User: The target is frataxin from Hamiltosporidium.

Target sequence: MIPNTLPHTLYTQLANKTLSNIYDYLDNQNIDSTLDYTNSVITYKVAGIGDYVFNKQPPLQQLWVSSPLSGPSHFECKDKQFIENKSKEEITGFIKKEIESIINKRNKR

Starting binder: MSEEEILEEIEELEEDLREFRRNRRFWRRYLKRLIERWRRGGGSPNLAREIESGREQIRHLEEAIREFEEALEEARRRLQ

A model of the two together, with the target as the first chain:
Amino acid sequence: MIPNTLPHTLYTQLANKTLSNIYDYLDNQNIDSTLDYTNSVITYKVAGIGDYVFNKQPPLQQLWVSSPLSGPSHFECKDKQFIENKSKEEITGFIKKEIESIINKRNKR
Amino acid sequence: MSEEEILEEIEELEEDLREFRRNRRFWRRYLKRLIERWRRGGGSPNLAREIESGREQIRHLEEAIREFEEALEEARRRLQ
């Protein structure tokens, strides 16, 4: 719990902007889903797949994602981006890849 | 630090605390649903990981709430 930390206000600004960008991306997808962004928690329910949840974890200066496909993931704030340590994936790229996977599976039917 | 700056800090802390408490409420409800799914025999490795993650979510939010409540008390003390 003693990492190289950002000022809380900077983390919050970056996290809120990132969540807003994720919301906009998801809102533009044409798949059978329900999207909510209330109190800085994004819930994205994909029919036949399950629920995604995105939320801030301020004590860790992270964004946490619950995925019905890959389970929970934690994205650390690095260089004004949110990156998962093991995969090195940036959070927006992560969700785009998963959504593209869902779309590709549906198109192969 | 000027009185105006302290008041701004107080407002920011209060807004953050409201958000943390709402997020804690969300996760308490969501975790309850995950546990009920587990009890109904819908258990899986992913669901087990999600349940543990939900418990961690709540623990970290409770820590943040405590820390920000302490910061808020300190800021209010400086205002006097």

Model: All structures and outcomes here come from computation, and none from experiment.

User: Quick sanity check on Y30W: gain, loss, or wash?

Model: A predicted loss. The binder's Y30 rests against V53, on a strand of the target. Tryptophan keeps that contact and also reaches the target's T43 and D51, but the binder's nearby W27 loses its hydrogen bond to target N55. The larger ring may disturb its neighbour, so the starting binder remains the working design.

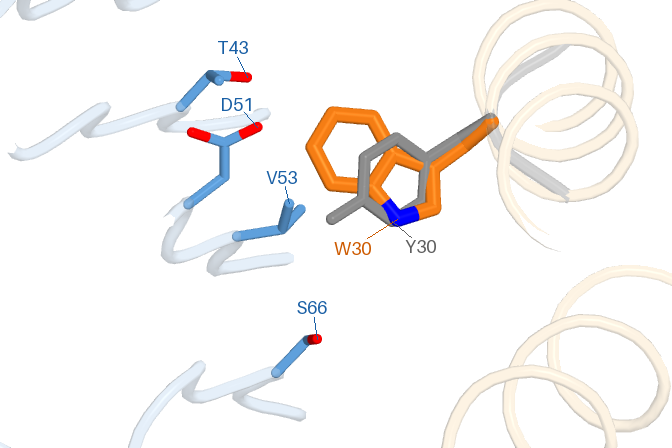
Y30W beside target T43, D51, V53 and S66, with the old side chain gray, the new one orange and target residues blue. The close-ups each come from a single predicted structure, whose polar contacts are dashed; the text counts only contacts that most of the models share.

User: What consequence does R22N have for binding?

Model: Binding is predicted to become stronger. At this spot on the binder's first helix, arginine and asparagine both touch the target's N39 and hydrogen-bond to it, so the contacts don't explain the gain. R22N joins the working design.

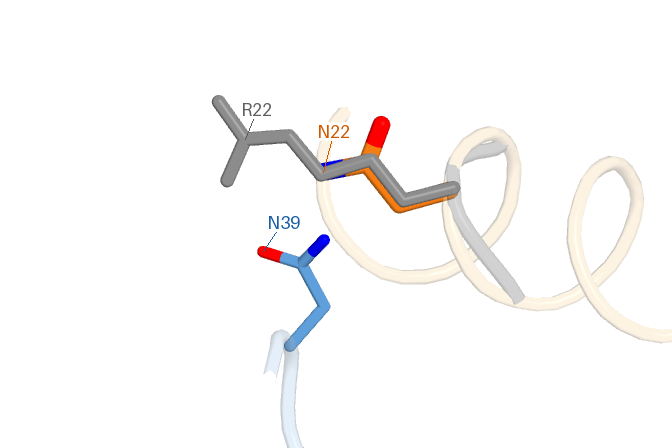
R22N with target N39.

User: Is binding gained or reduced with S53D?

Model: Neither; it is predicted to be about the same. S53, on the binder's second helix, lies against target P72. Aspartate keeps that contact, touches target W64 and hydrogen-bonds to H74, while the binder's D16 stops nestling against target H8. These changes may offset each other, and S53 stays.

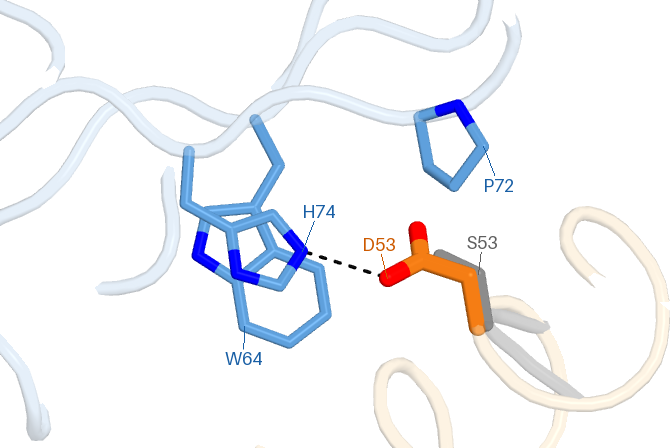
S53D among target W64, P72 and H74.

User: Suppose someone swapped in F20Y+R49N+A64E. Would that be an upgrade?

Model: No, a predicted downgrade. Y20 touches target P59 as well as P58, and E64 stays against P59. N49 leaves target P72 and hydrogen-bonds to the backbone of P68 and L69. The binder shifts, gaining bonds to target D51 while its E19 loses contact with target S40. No single edit can be blamed, and none is kept.

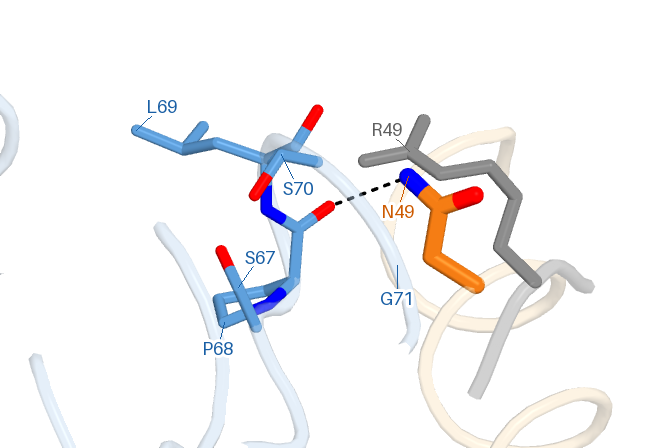
R49N by target residues S67 to G71, with the old binder laid onto the new pose.

User: Assuming the E56R variant were built, would it beat the working design?

Model: Probably not; they are predicted to be even. Glutamate and arginine both lean on the target's W64. Since reversing the charge matters so little, the contact probably relies on the carbon stretch that both side chains share. E56 stays.

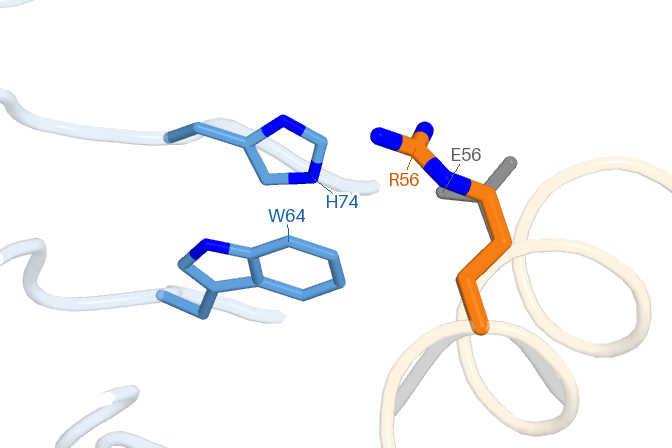
E56R near target W64 and H74.

User: If you tried F26I+Q57Y+L61W, what would you anticipate?

Model: A steep predicted decline, with no reliable placement of the binder. In the working design, F26 covers target V41 and V53, and the binder's Q57 hydrogen-bonds to the target's N55 and Q57. L61 only grazes target Q57. Losing one aromatic ring while crowding a polar site with two others could be the trouble, but the effects can't be separated. All three are dropped.

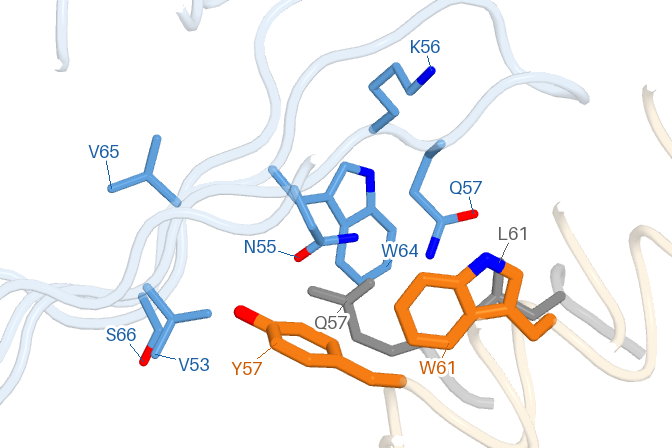
Q57Y and L61W with target V53, N55, K56, Q57, W64, V65 and S66.

User: Quick check on N23E+N46Q+E50D: gain, loss, or wash?

Model: A large predicted loss, and the binding arrangement becomes uncertain. The binder's N23 and N46 only brush the target, whereas E50 hydrogen-bonds to target S66 and the backbone of S67. Aspartate is one carbon shorter and may not reach them, though the other edits could also contribute. The working design stands.

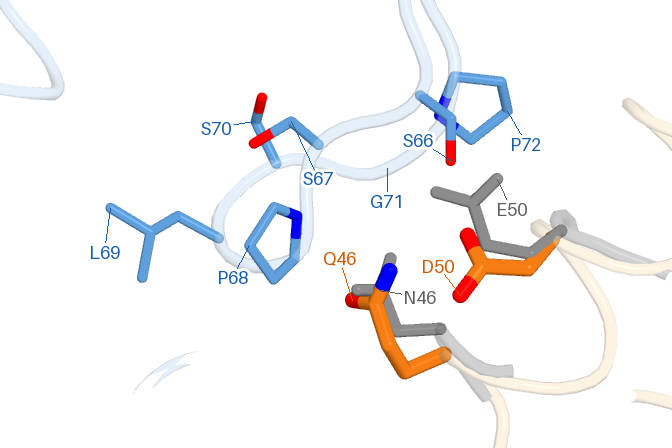
E50D and N46Q by target residues S66 to P72, with the variant laid onto the earlier design's pose.

User: What does Y30M do to binding?

Model: It is predicted to weaken it. Where tyrosine sits against target V53, methionine merely skims T43, D51 and V53. The binder shifts, and its E19 loses contact with target S40. With tryptophan also falling short, this site seems to suit a flat ring of tyrosine's size, so Y30 stays.

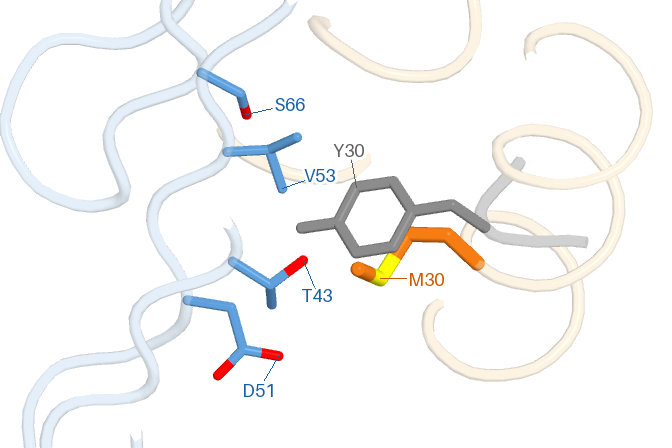
Y30M beside target T43, D51, V53 and S66.

User: Is binding gained or reduced with F26M+W27T+N46F?

Model: Sharply reduced in the prediction, which finds no convincing way to dock the variant. The edits remove two adjacent binder rings: F26, over target V41 and V53, and W27, which lies on V53 and hydrogen-bonds to N55. Uncovering those valines is a plausible cause, although the new bulk at 46 is not tested separately. Nothing carries forward.

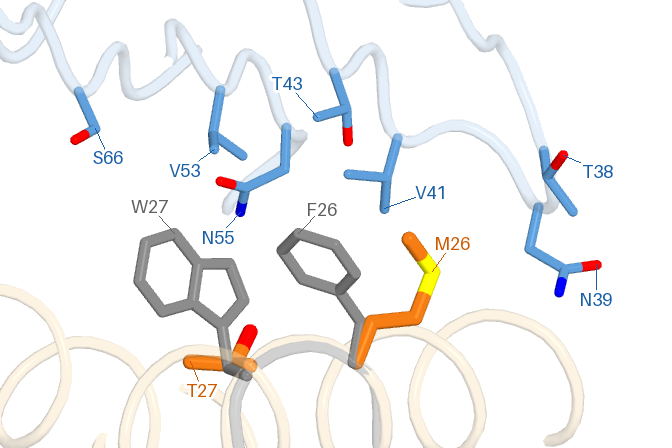
F26M and W27T with target T38, N39, V41, T43, V53, N55 and S66, the variant laid onto the earlier design's pose.

User: Would swapping in F68Q be an upgrade?

Model: No, more of a wash in the prediction. F68, on the binder's second helix, touches target H8. Glutamine finds no lasting partner, and the binder's D16 also loosens against H8. Close contact with that histidine therefore seems to add little. The working design keeps F68.

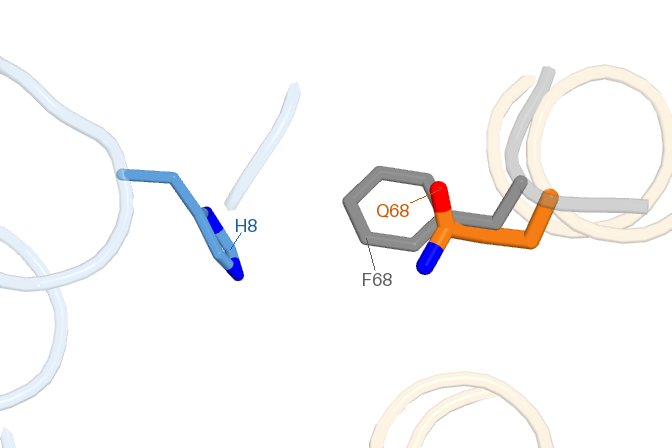
F68Q with target H8.

User: If D16N+E50Q+A64E were built, would it beat the working design?

Model: Probably not; it is predicted to fall far short. The binder settles in a different position. Residue 16 moves from target H8 to P59, residue 64 from P59 to L60, and Q50 leaves S66 for G50, D51 and P68. The binder's E19 also loses its salt bridge to target K56. The new contacts apparently can't replace the old ones, and the set is dropped.

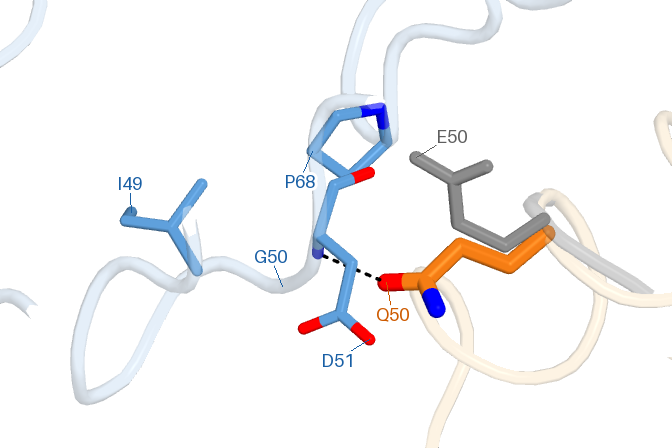
E50Q with target I49, G50, D51 and P68, the old binder laid onto the new pose.

User: What would you anticipate from D16N+R49N+S53A?

Model: A large predicted decline. N16 loses the hydrogen bond to target H8, N49 trades target P72 for the backbone of P68 and L69, and A53 touches S66 and P72. Elsewhere, the binder's N22 and W27 lose their bonds to target N39 and N55. These scattered losses may outweigh the new contacts, but no edit is isolated and none is kept.

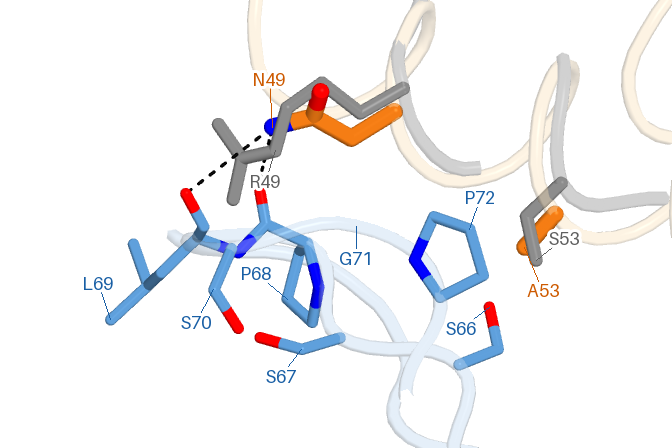
R49N and S53A by target residues S66 to P72, with the old binder laid onto the new pose.

User: Quick sanity check on F26V: gain, loss, or wash?

Model: A heavy predicted loss, leaving no trustworthy model of the complex. Phenylalanine spans the target's V41 and V53, and valine, though also hydrophobic, is probably too short to cover them. This edit acts alone, so it points directly to the binder's F26 as an anchor. F26 stays.

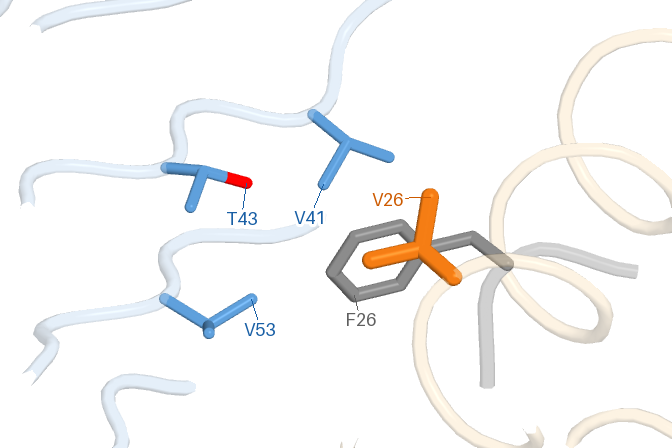
F26V with target V41, T43 and V53.

User: What consequence does E19A have for binding?

Model: Predicted binding becomes much weaker. E19, on the binder's first helix, forms a salt bridge with target K56 and a hydrogen bond with S40. Alanine can make neither, and the binder's N22 also loses its bond to target N39. A negative charge with some reach appears important here, so E19 is retained.

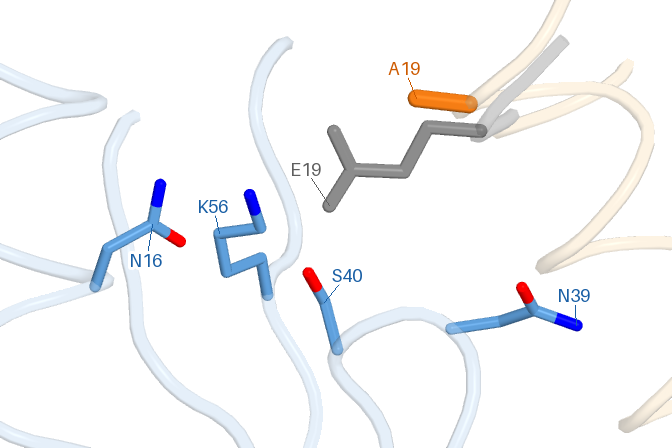
E19A with target N16, N39, S40 and K56.

User: Is binding gained or reduced with D16Q+N46I+H60I?

Model: Gained, according to the prediction. I46 settles against target P68 and L69, which asparagine only grazed. I60 keeps histidine's contacts with target L60 and W64 and adds Q57 and P59. Q16 still touches target H8, without the hydrogen bond.

The binder's F20 gains target P59, while E19 and N22 lose their bonds to target S40 and N39, though the salt bridge to K56 survives. Better hydrophobic cover of the two proline and leucine patches probably outweighs those losses, but the credit can't be divided. All three edits enter the working design.

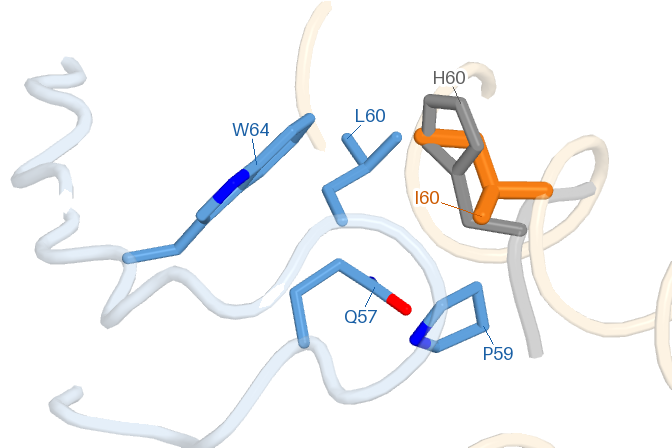
H60I among target Q57, P59, L60 and W64.

User: Suppose someone swapped in F26V+Q57S+I60R. An upgrade?

Model: No, a major predicted downgrade, with the binder's position left in doubt. F26V already does comparable damage alone. Serine may also be too short to reach the target's N55 and Q57, and arginine brings charge to the hydrophobic patch at target P59, L60 and W64, but their costs can't be judged here. None is adopted.

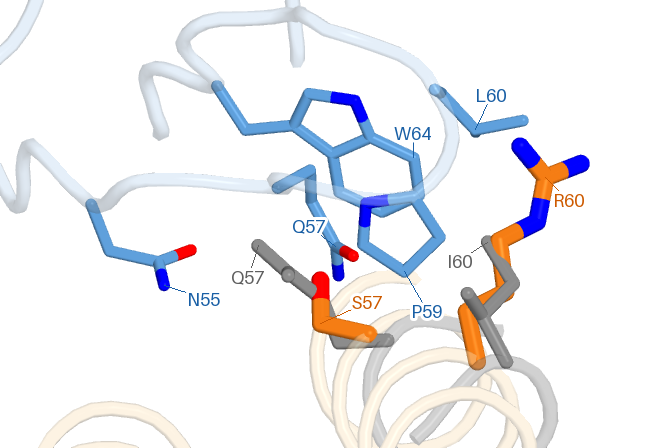
I60R and Q57S with target N55, Q57, P59, L60 and W64.

User: Assuming Q16M+E19R+E50L were built, would it beat the working design?

Model: Probably not; it is predicted to trail badly, and no dependable complex emerges. E19R puts a positive charge where the binder paired with target K56, and leucine at 50 can't hydrogen-bond to target S66. Either could be costly, while M16 replaces only a contact with target H8. The working design is unchanged.

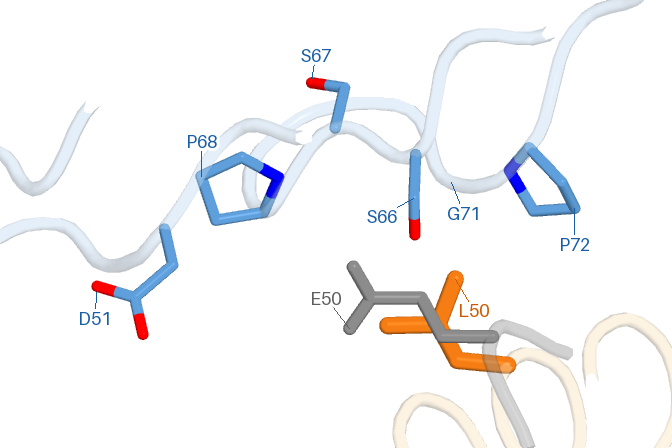
E50L with target D51, S66, S67, P68, G71 and P72, the variant laid onto the earlier design's pose.

User: If you tried F26Y+I46L+R49I, what outcome would you anticipate?

Model: A severe predicted decline. Y26 still covers target V41 and V53 and adds a hydrogen bond to T43. However, L46 loses target L69, and I49 keeps P72 but can't bond to the backbone of S70. The binder's W27 and E50 also lose their bonds to target N55 and S66. One new hydrogen bond apparently doesn't repay all this, and the edits are dropped.

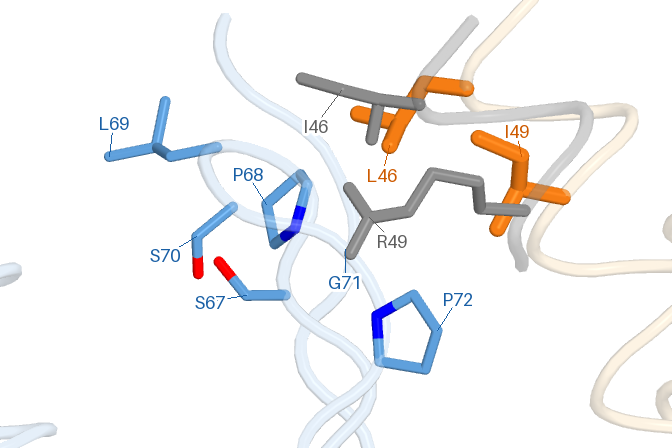
I46L and R49I by target residues S67 to P72.

User: Which design comes out best, and what does this target want from a binder?

Model: The best carries D16Q+R22N+N46I+H60I. It is predicted to bind far better than the starting binder, with a confidently modelled interface.

Final binder: MSEEEILEEIEELEEQLREFRNNRRFWRRYLKRLIERWRRGGGSPILAREIESGREQIRILEEAIREFEEALEEARRRLQ

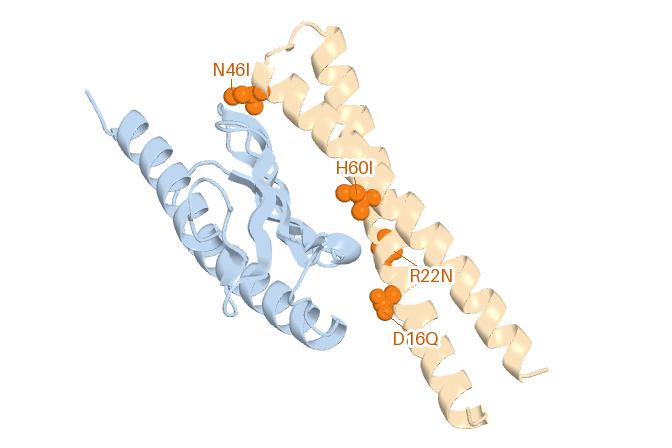
The whole final complex, with the target pale blue, the binder pale orange and side chains that differ from the start as orange spheres.

On the binder's first helix, the predictions favor aromatic rings over the target's strands: F26 across V41 and V53, W27 at V53 and N55, and Y30 on V53. They also favor glutamate at 19, paired with target K56, and asparagine over arginine at 22, for reasons the contacts leave unclear.

On the second helix, they favor isoleucine at 46 against target P68 and L69, and at 60 against P59, L60 and W64. Polar partners also look worth keeping: the binder's R49 for the backbone of target S70, E50 for S66, and Q57 for the target's N55 and Q57. All five positions change only alongside others, so that evidence is less direct. Binder positions 53, 56 and 68 each tolerate the edit tried there alone.

The predictions argue against shrinking F26, stripping the acidic side chain from 19, or replacing Y30 with a bulkier ring or a flexible chain. They also warn against chasing extra contacts that disturb the bonds and hydrophobic cover already in place.